The target is a HEPN domain-containing protein from Alphaproteobacteria: MTPQAEASLVRARRDIDEARLIASLGLHGQAARSAYYAAFHAAEALIVERTGRIAKTHRGVHATFSRVTMDGDPGDRELWRTLPDAYRYKELADYSIDPDAIVRDTAAATLIDDATRFVARVAEMLAPPPSEA

The starting binder is a nanobody, numbered sequentially along its chain: EVQLAESGGGLVEPGGSLRLSCAASGRGFSDYAMGWGRQAPGKQRELVATITSRGNIFYVDSVKGRFTISRDNAKNTVYLQMNSLKPEDTAVYYCNAARLLPSGEVEQSWGQGTQVTVSS

Folding the sequences together gives this model.
Amino acid sequence: MTPQAEASLVRARRDIDEARLIASLGLHGQAARSAYYAAFHAAEALIVERTGRIAKTHRGVHATFSRVTMDGDPGDRELWRTLPDAYRYKELADYSIDPDAIVRDTAAATLIDDATRFVARVAEMLAPPPSEA
Amino acid sequence: EVQLAESGGGLVEPGGSLRLSCAASGRGFSDYAMGWGRQAPGKQRELVATITSRGNIFYVDSVKGRFTISRDNAKNTVYLQMNSLKPEDTAVYYCNAARLLPSGEVEQSWGQGTQVTVSS
Repeated sequence: MTPQAEASLVRARRDIDEARLIASLGLHGQAARSAYYAAFHAAEALIVERTGRIAKTHRGVHATFSRVTMDGDPGDRELWRTLPDAYRYKELADYSIDPDAIVRDTAAATLIDDATRFVARVAEMLAPPPSEA
Repeated sequence: EVQLAESGGGLVEPGGSLRLSCAASGRGFSDYAMGWGRQAPGKQRELVATITSRGNIFYVDSVKGRFTISRDNAKNTVYLQMNSLKPEDTAVYYCNAARLLPSGEVEQSWGQGTQVTVSS
């Protein structure tokens, strides 16, 4: 748990809180974008902890995250799809004239829940090993 | 709980500008996301702009590039600078304060509103 990885996780948790708040205010497209950045910063935390480096681009983060998680628990595979799936919604929000009309409240809520689980799983992977039960 | 008092509304020509102010009283102003909503006649109130406690800013697309929200935590005040006003911006403008409670629920407060009319 380097300081850089910890800072990225703090940012990710704040992005989740922001996404929940602005979704409740009806800004569903912008909430989806915040949820993507939560997953993105959690991915950065894992990348920097495992490799010591941060990629410069969204594609770089996605590719490196896929590589560093490739040999991990197969049970996480579906959860890791949150990152590219959320990126698609971020693109819709960025290019839409009215992102909050295009991204529905149910899609935003699902993405926020998925990003929450994504961040929590990365935080678990980066936590000190627990005492043996 | 926070109490909100808006000012700065009025009548303005299309293309004109207005600056709205909202004074907040109560504790914890810096913990709130502050914002502005508006309600045109016969329509539901819609949020227009929000500035979070961390300073992140969100606009609805219909005002992006024309409206600017800002806050001054030392004065417990939030502002809305409205430029290039159009007749469709005519509405009662309400100040909003919102925060995420530990329970996961959102606490919201609304002011009493200030009228903005854009007309020739």

The site on the target comprises helical residues R14, D17, E18, R20, L21, I22, S24, L25, Q30 and S34, and loop residues G26, L27 and I97. All structures and binding outcomes here are computer predictions, not measurements. Each variant is built on the working design, the best so far, and compared with it.

## Variant 1

Does combining A33V, R99G and L100M enhance predicted affinity over the starting design? No, it is comparable, and the edits are dropped.

In CDR1, V33 settles against target L21, which alanine only grazed. In CDR3, M100 keeps leucine's contact with target D17 and also reaches L21, while position 99 stays marginal. The extra nonpolar contact brings no net gain.

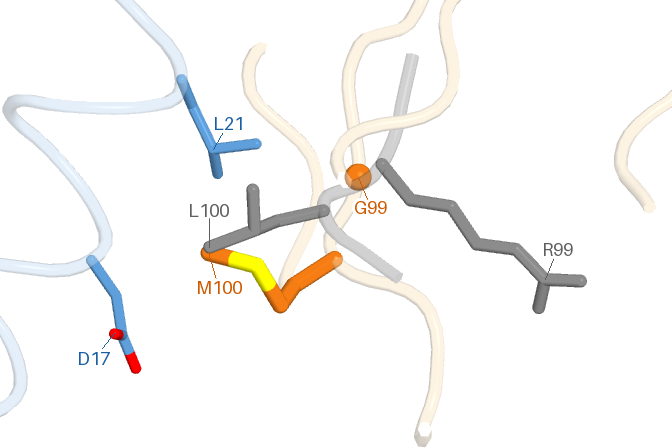
L100M and R99G beside target D17 and L21, with old side chains gray, new ones orange and target residues blue. Only one of the repeated predictions is pictured each time, with dashes for its possible hydrogen bonds; the text counts only contacts that most of the models share.

## Variant 2

Is the T52E variant predicted to be a tighter or a looser binder? Much looser, so threonine stays.

T52, in CDR2, rests against target E18. With glutamate there, no reliable complex emerges. A longer, negatively charged side chain probably both crowds and repels E18.

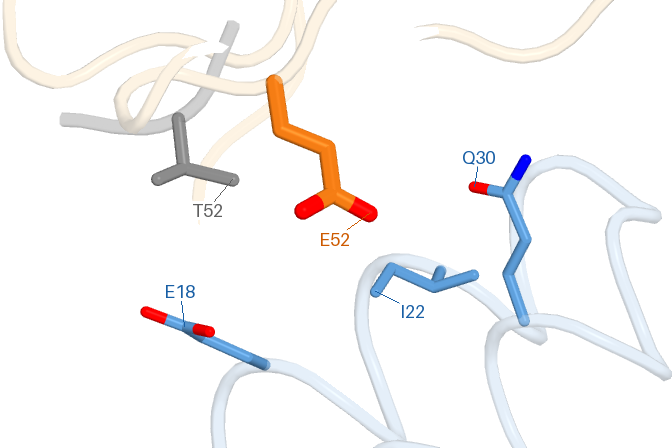
T52E with target E18, I22 and Q30.

## Variant 3

Is it true that F58A weakens predicted binding? Yes, greatly, and it is discarded.

The CDR2 ring of F58 lies across target E18, I22, L27 and Q30. Alanine's methyl group can hardly cover that surface, which likely explains why the variant finds no convincing placement.

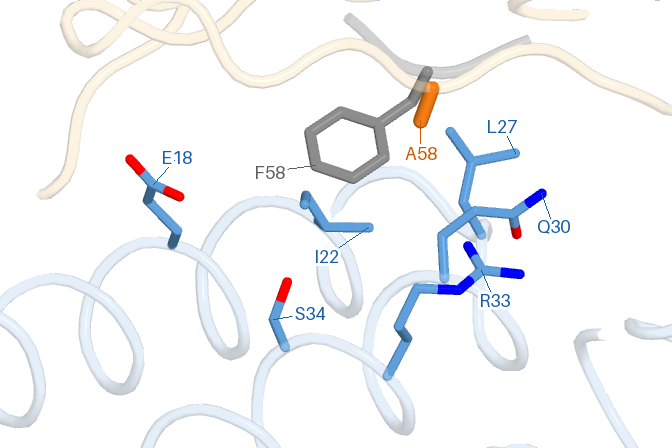
F58A with target E18, I22, L27, Q30, R33 and S34.

## Variant 4

Does R54G help predicted binding, hurt it, or leave it alone? It is about neutral, and is not kept.

R54, in CDR2, forms a salt bridge with target D15, but also presses on R14 and brings its positive charge near both R11 and R14. Glycine makes no lasting contact. Arginine's attractions and repulsions may roughly cancel.

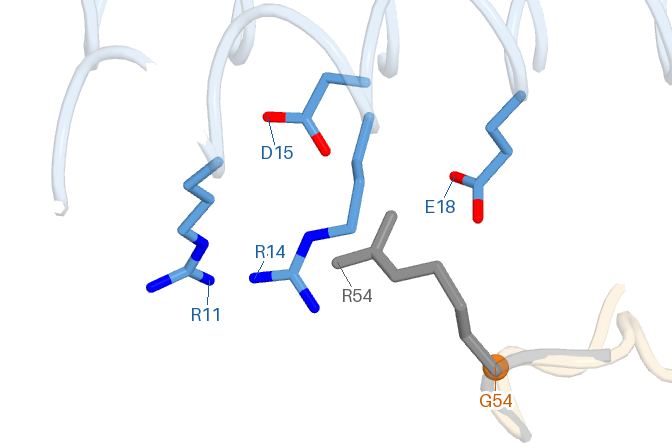
R54G with target R11, R14, D15 and E18.

## Variant 5

Do R54K, N96Y and R99F together raise the computed affinity? No, it falls steeply, and none is retained.

Lysine preserves the charge at 54. In CDR3, N96 and R99, which only brush target L25 and L21 respectively, become aromatic. No dependable complex results. The rings may not fit, but no single edit can be blamed.

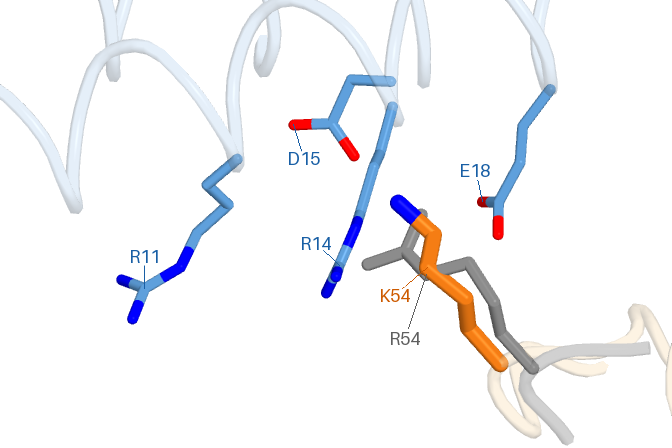
R54K with target R11, R14, D15 and E18.

## Variant 6

With N56K, Y59I and N96D, is modelled binding tighter or looser? Far looser, so the starting design stands.

In CDR2, N56 hydrogen-bonds to target E18, and Y59 has a backbone hydrogen bond to Q30. Lysine might seem a natural partner for E18, yet the variant cannot be placed with confidence. Losing asparagine's short polar contact could matter, as could changing 59 or putting a charge at 96, beside nonpolar target L25.

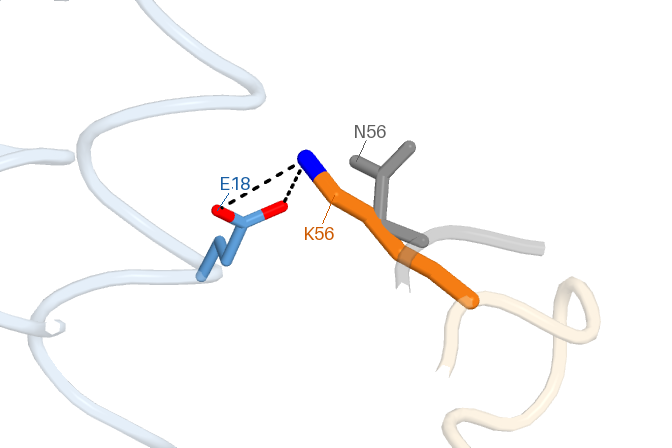
N56K with target E18.

## Variant 7

Would R54F with E105G be expected to bind more poorly? No, it is predicted to bind more strongly, and becomes the working design.

F54 lies against target R14, giving up the D15 salt bridge but also the repulsion from R11 and R14. Since glycine at 54 gained nothing, the ring's contact is a plausible benefit. CDR3 position 105 has no steady contact before or after, but its share cannot be separated. Framework D61 also loses an unfavorable approach to target D98.

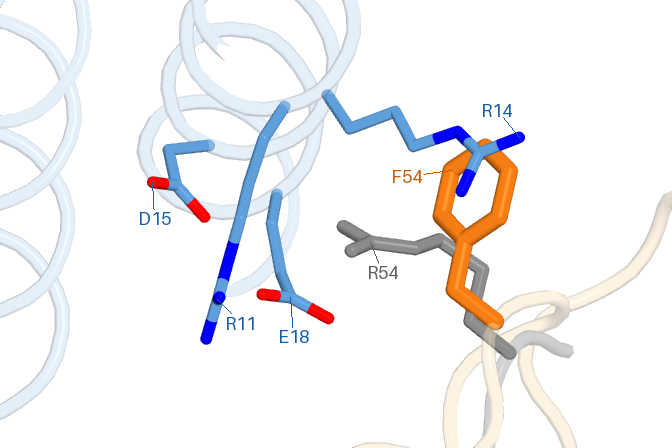
R54F with target R11, R14, D15 and E18.

## Variant 8

How does F58Y rate for predicted binding? It helps, and joins the working design.

Tyrosine keeps the ring against target E18, I22 and Q30, also touches L27, and hydrogen-bonds to E18. Adding a hydroxyl while preserving the ring probably explains the gain, which comes even though binder Y59 loses its bond to Q30 and V106 its contact with L21.

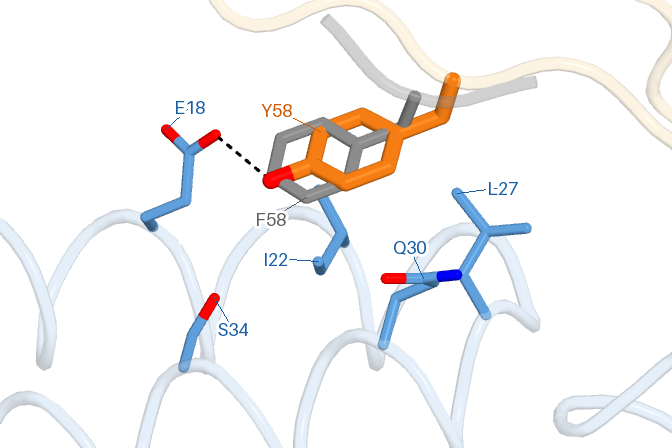
F58Y with target E18, I22, L27, Q30 and S34.

## Variant 9

Does pairing Y32Q with Q108A enhance predicted affinity? No, it is greatly diminished, and the pair is set aside.

CDR1 position 32 has no steady target contact with either side chain. In CDR3, Q108 skims target S24 and L25, and alanine loses that touch. Binder D61 again nears target D98. These small changes do not readily explain so large a drop.

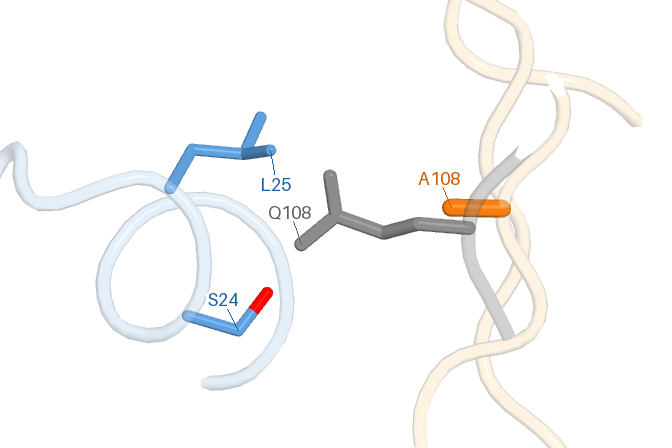
Q108A with target S24 and L25.

## Variant 10

Is Q108A alone predicted to tighten or loosen binding? It loosens it markedly, so glutamine remains.

Again the light contact with target S24 and L25 disappears, and binder F54 comes away from E18. This edit suffices for a large loss in this background, perhaps by changing how the binder sits.

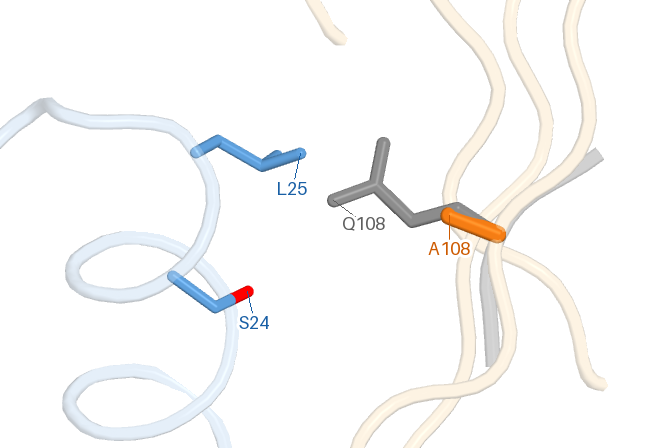
Q108A, made alone, with target S24 and L25.

## Variant 11

Is it fair to expect poorer binding from V106W? Yes, the prediction is far poorer, and valine is kept.

V106, in CDR3, sits against target S24 on the helix. Tryptophan yields no credible complex, suggesting too little room for its large rings.

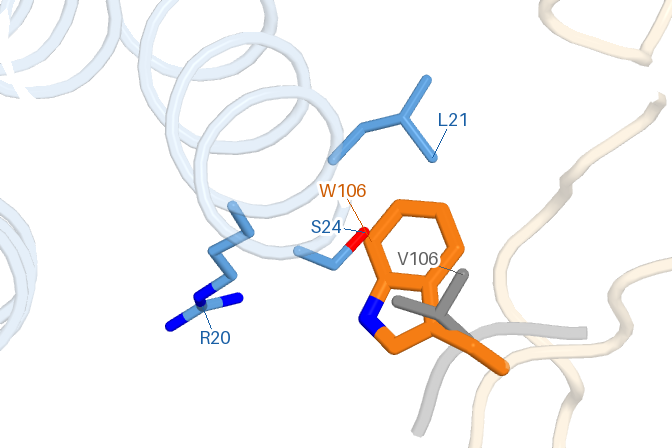
V106W laid onto the earlier design's pose, with target R20, L21 and S24.

## Variant 12

Are G28T, I57T and Q108A together helpful, harmful or neutral for modelled binding? Very harmful, and all are dropped.

Neither position 28 in CDR1 nor 57 in CDR2 holds a target contact before or after. A108 again loses touch with target S24 and L25, and the threonines do not rescue it.

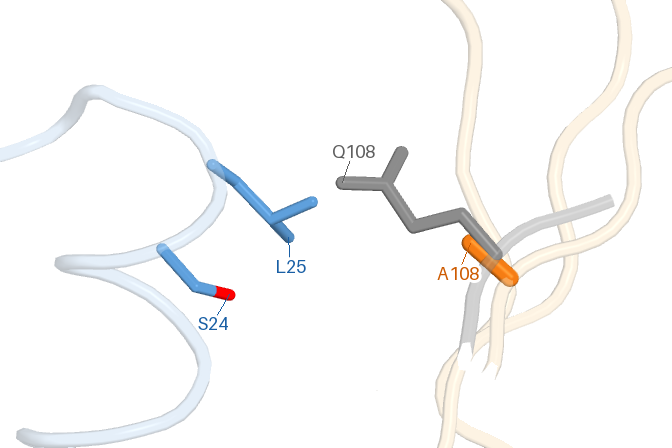
Q108A with target S24 and L25.

## Variant 13

Does the variant with D31P, Y32Q and Q108A show enhanced predicted affinity? Yes, and all three edits enter the working design.

P31, in CDR1, makes no steady target contact, just like the aspartate it replaces. Yet Q32 now rests on target L21 and A108 on S24. Framework L47 gains target L25 and G26, while binder T50 shifts from L25 to L27.

Only D31P separates this from variant 9, so proline makes the difference in this combination. Its restricted backbone may reshape CDR1 and let the binder seat differently, though removing aspartate's charge could also contribute.

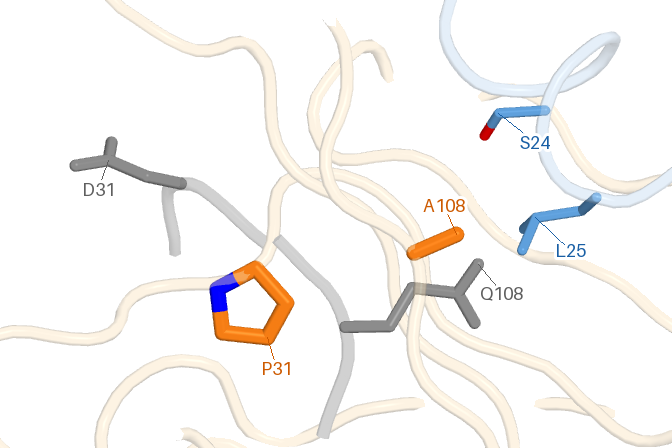
Q108A and D31P with target S24 and L25.

## Variant 14

Do T52L, L100I and A108T make a tighter or a looser binder in the prediction? A much looser one, so they are not adopted.

L52 reaches target L21 but cannot make the hydrogen bond that T52 now offers E18. I100 preserves leucine's contacts with D17, R20 and L21, while the larger T108 only grazes S24. Binder L47 also loses G26, and N96 loses L25. Positions 52 and 108 are the likelier causes, though neither is isolated.

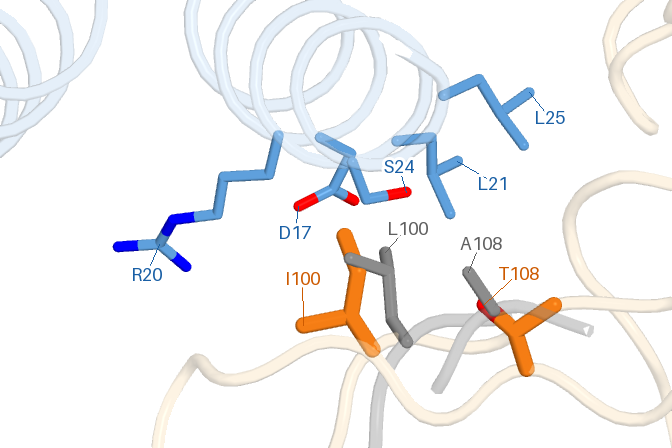
L100I and A108T with target D17, R20, L21, S24 and L25.

## Variant 15

Is it true that restoring the original residues with Q32Y and Y58F weakens computed binding? Yes, severely, so Q32 and Y58 stay.

The variant has no trustworthy placement. F58 lacks the hydroxyl that bonds to target E18, consistent with variant 8, and tyrosine may be too bulky where Q32 now meets L21. Their shares are unknown.

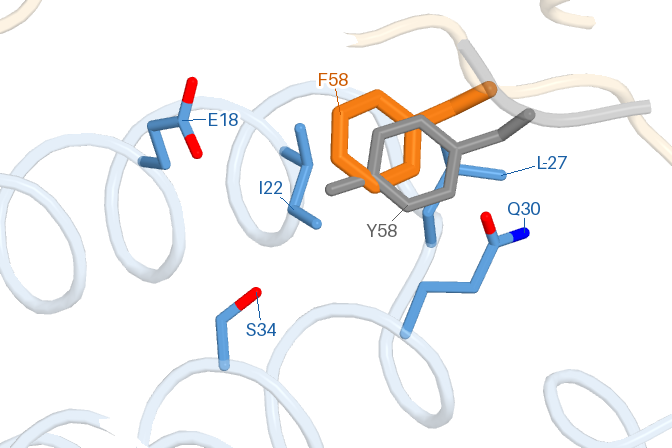
Y58F with target E18, I22, L27, Q30 and S34.

## Variant 16

What is the predicted effect of T52H with L100T? It hurts badly, and the working design is unchanged.

No reliable complex forms. Histidine may crowd target E18 where threonine fits and hydrogen-bonds. At 100, the shorter, more polar threonine would offer less surface to L21 and the hydrocarbon stems of D17 and R20. Either could be responsible.

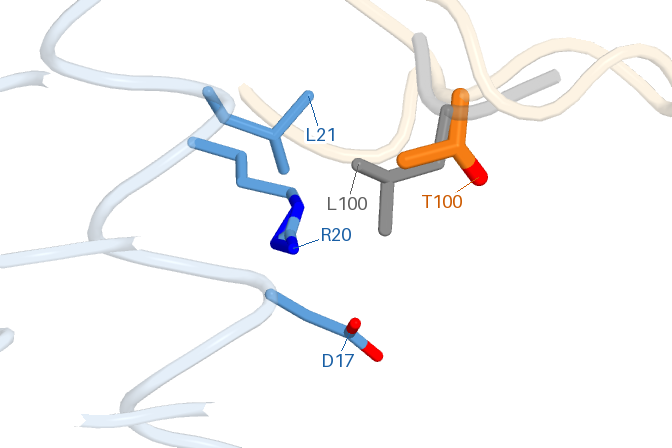
L100T with target D17, R20 and L21.

## Variant 17

Does L100I alone enhance predicted affinity? No, it is comparable, and leucine stays.

Isoleucine holds on to target D17 and L21 but loses R20. A similar nonpolar side chain apparently serves about as well, which points to the edits at 52 and 108 for the loss in variant 14.

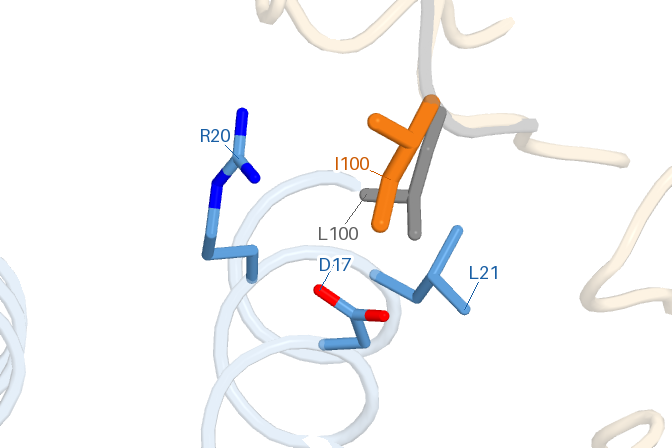
L100I with target D17, R20 and L21.

## What this target wants

The best design is variant 13, carrying D31P, Y32Q, R54F, F58Y, E105G and Q108A. It has a confidently modelled interface and is predicted to bind far better than the start.

Its sequence is: EVQLAESGGGLVEPGGSLRLSCAASGRGFSPQAMGWGRQAPGKQRELVATITSFGNIYYVDSVKGRFTISRDNAKNTVYLQMNSLKPEDTAVYYCNAARLLPSGGVEASWGQGTQVTVSS

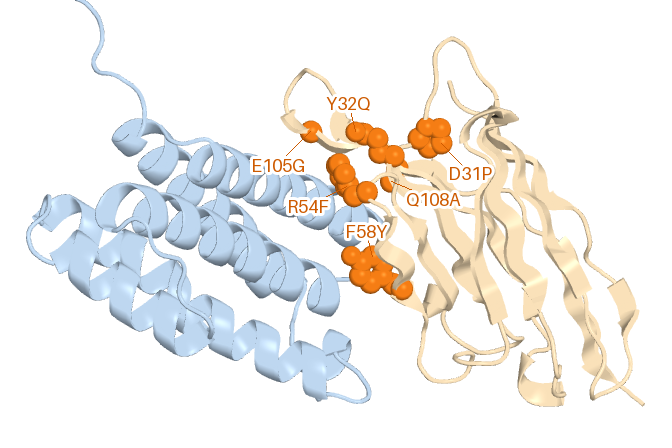
The whole final complex, with the target pale blue, the binder pale orange and side chains that differ from the start as orange spheres.

The predictions favor neutral hydrogen-bonding side chains around target E18, supplied by binder T52, N56 and Y58. Position 58 needs its ring across I22, L27 and Q30, with tyrosine preferred. Position 52 appears to want a small polar residue: glutamate fares badly alone, as do leucine and histidine alongside other edits. At 54, beside target R14, the favored design has an uncharged aromatic ring, introduced together with G105. The original salt bridge is dispensable.

Along target D17, R20, L21 and S24, the predictions favor moderate nonpolar side chains: leucine or isoleucine at 100, and valine rather than tryptophan at 106. Binder L47, T50, N96 and A98 cover the stretch from target L25 to L27. Q32 against L21 and A108 against S24 are favored only in company with P31, so the three are best carried together. The edits to avoid are those that strip the ring from 58, put an acid at 52, add great bulk at 106 or shorten Q108 on its own.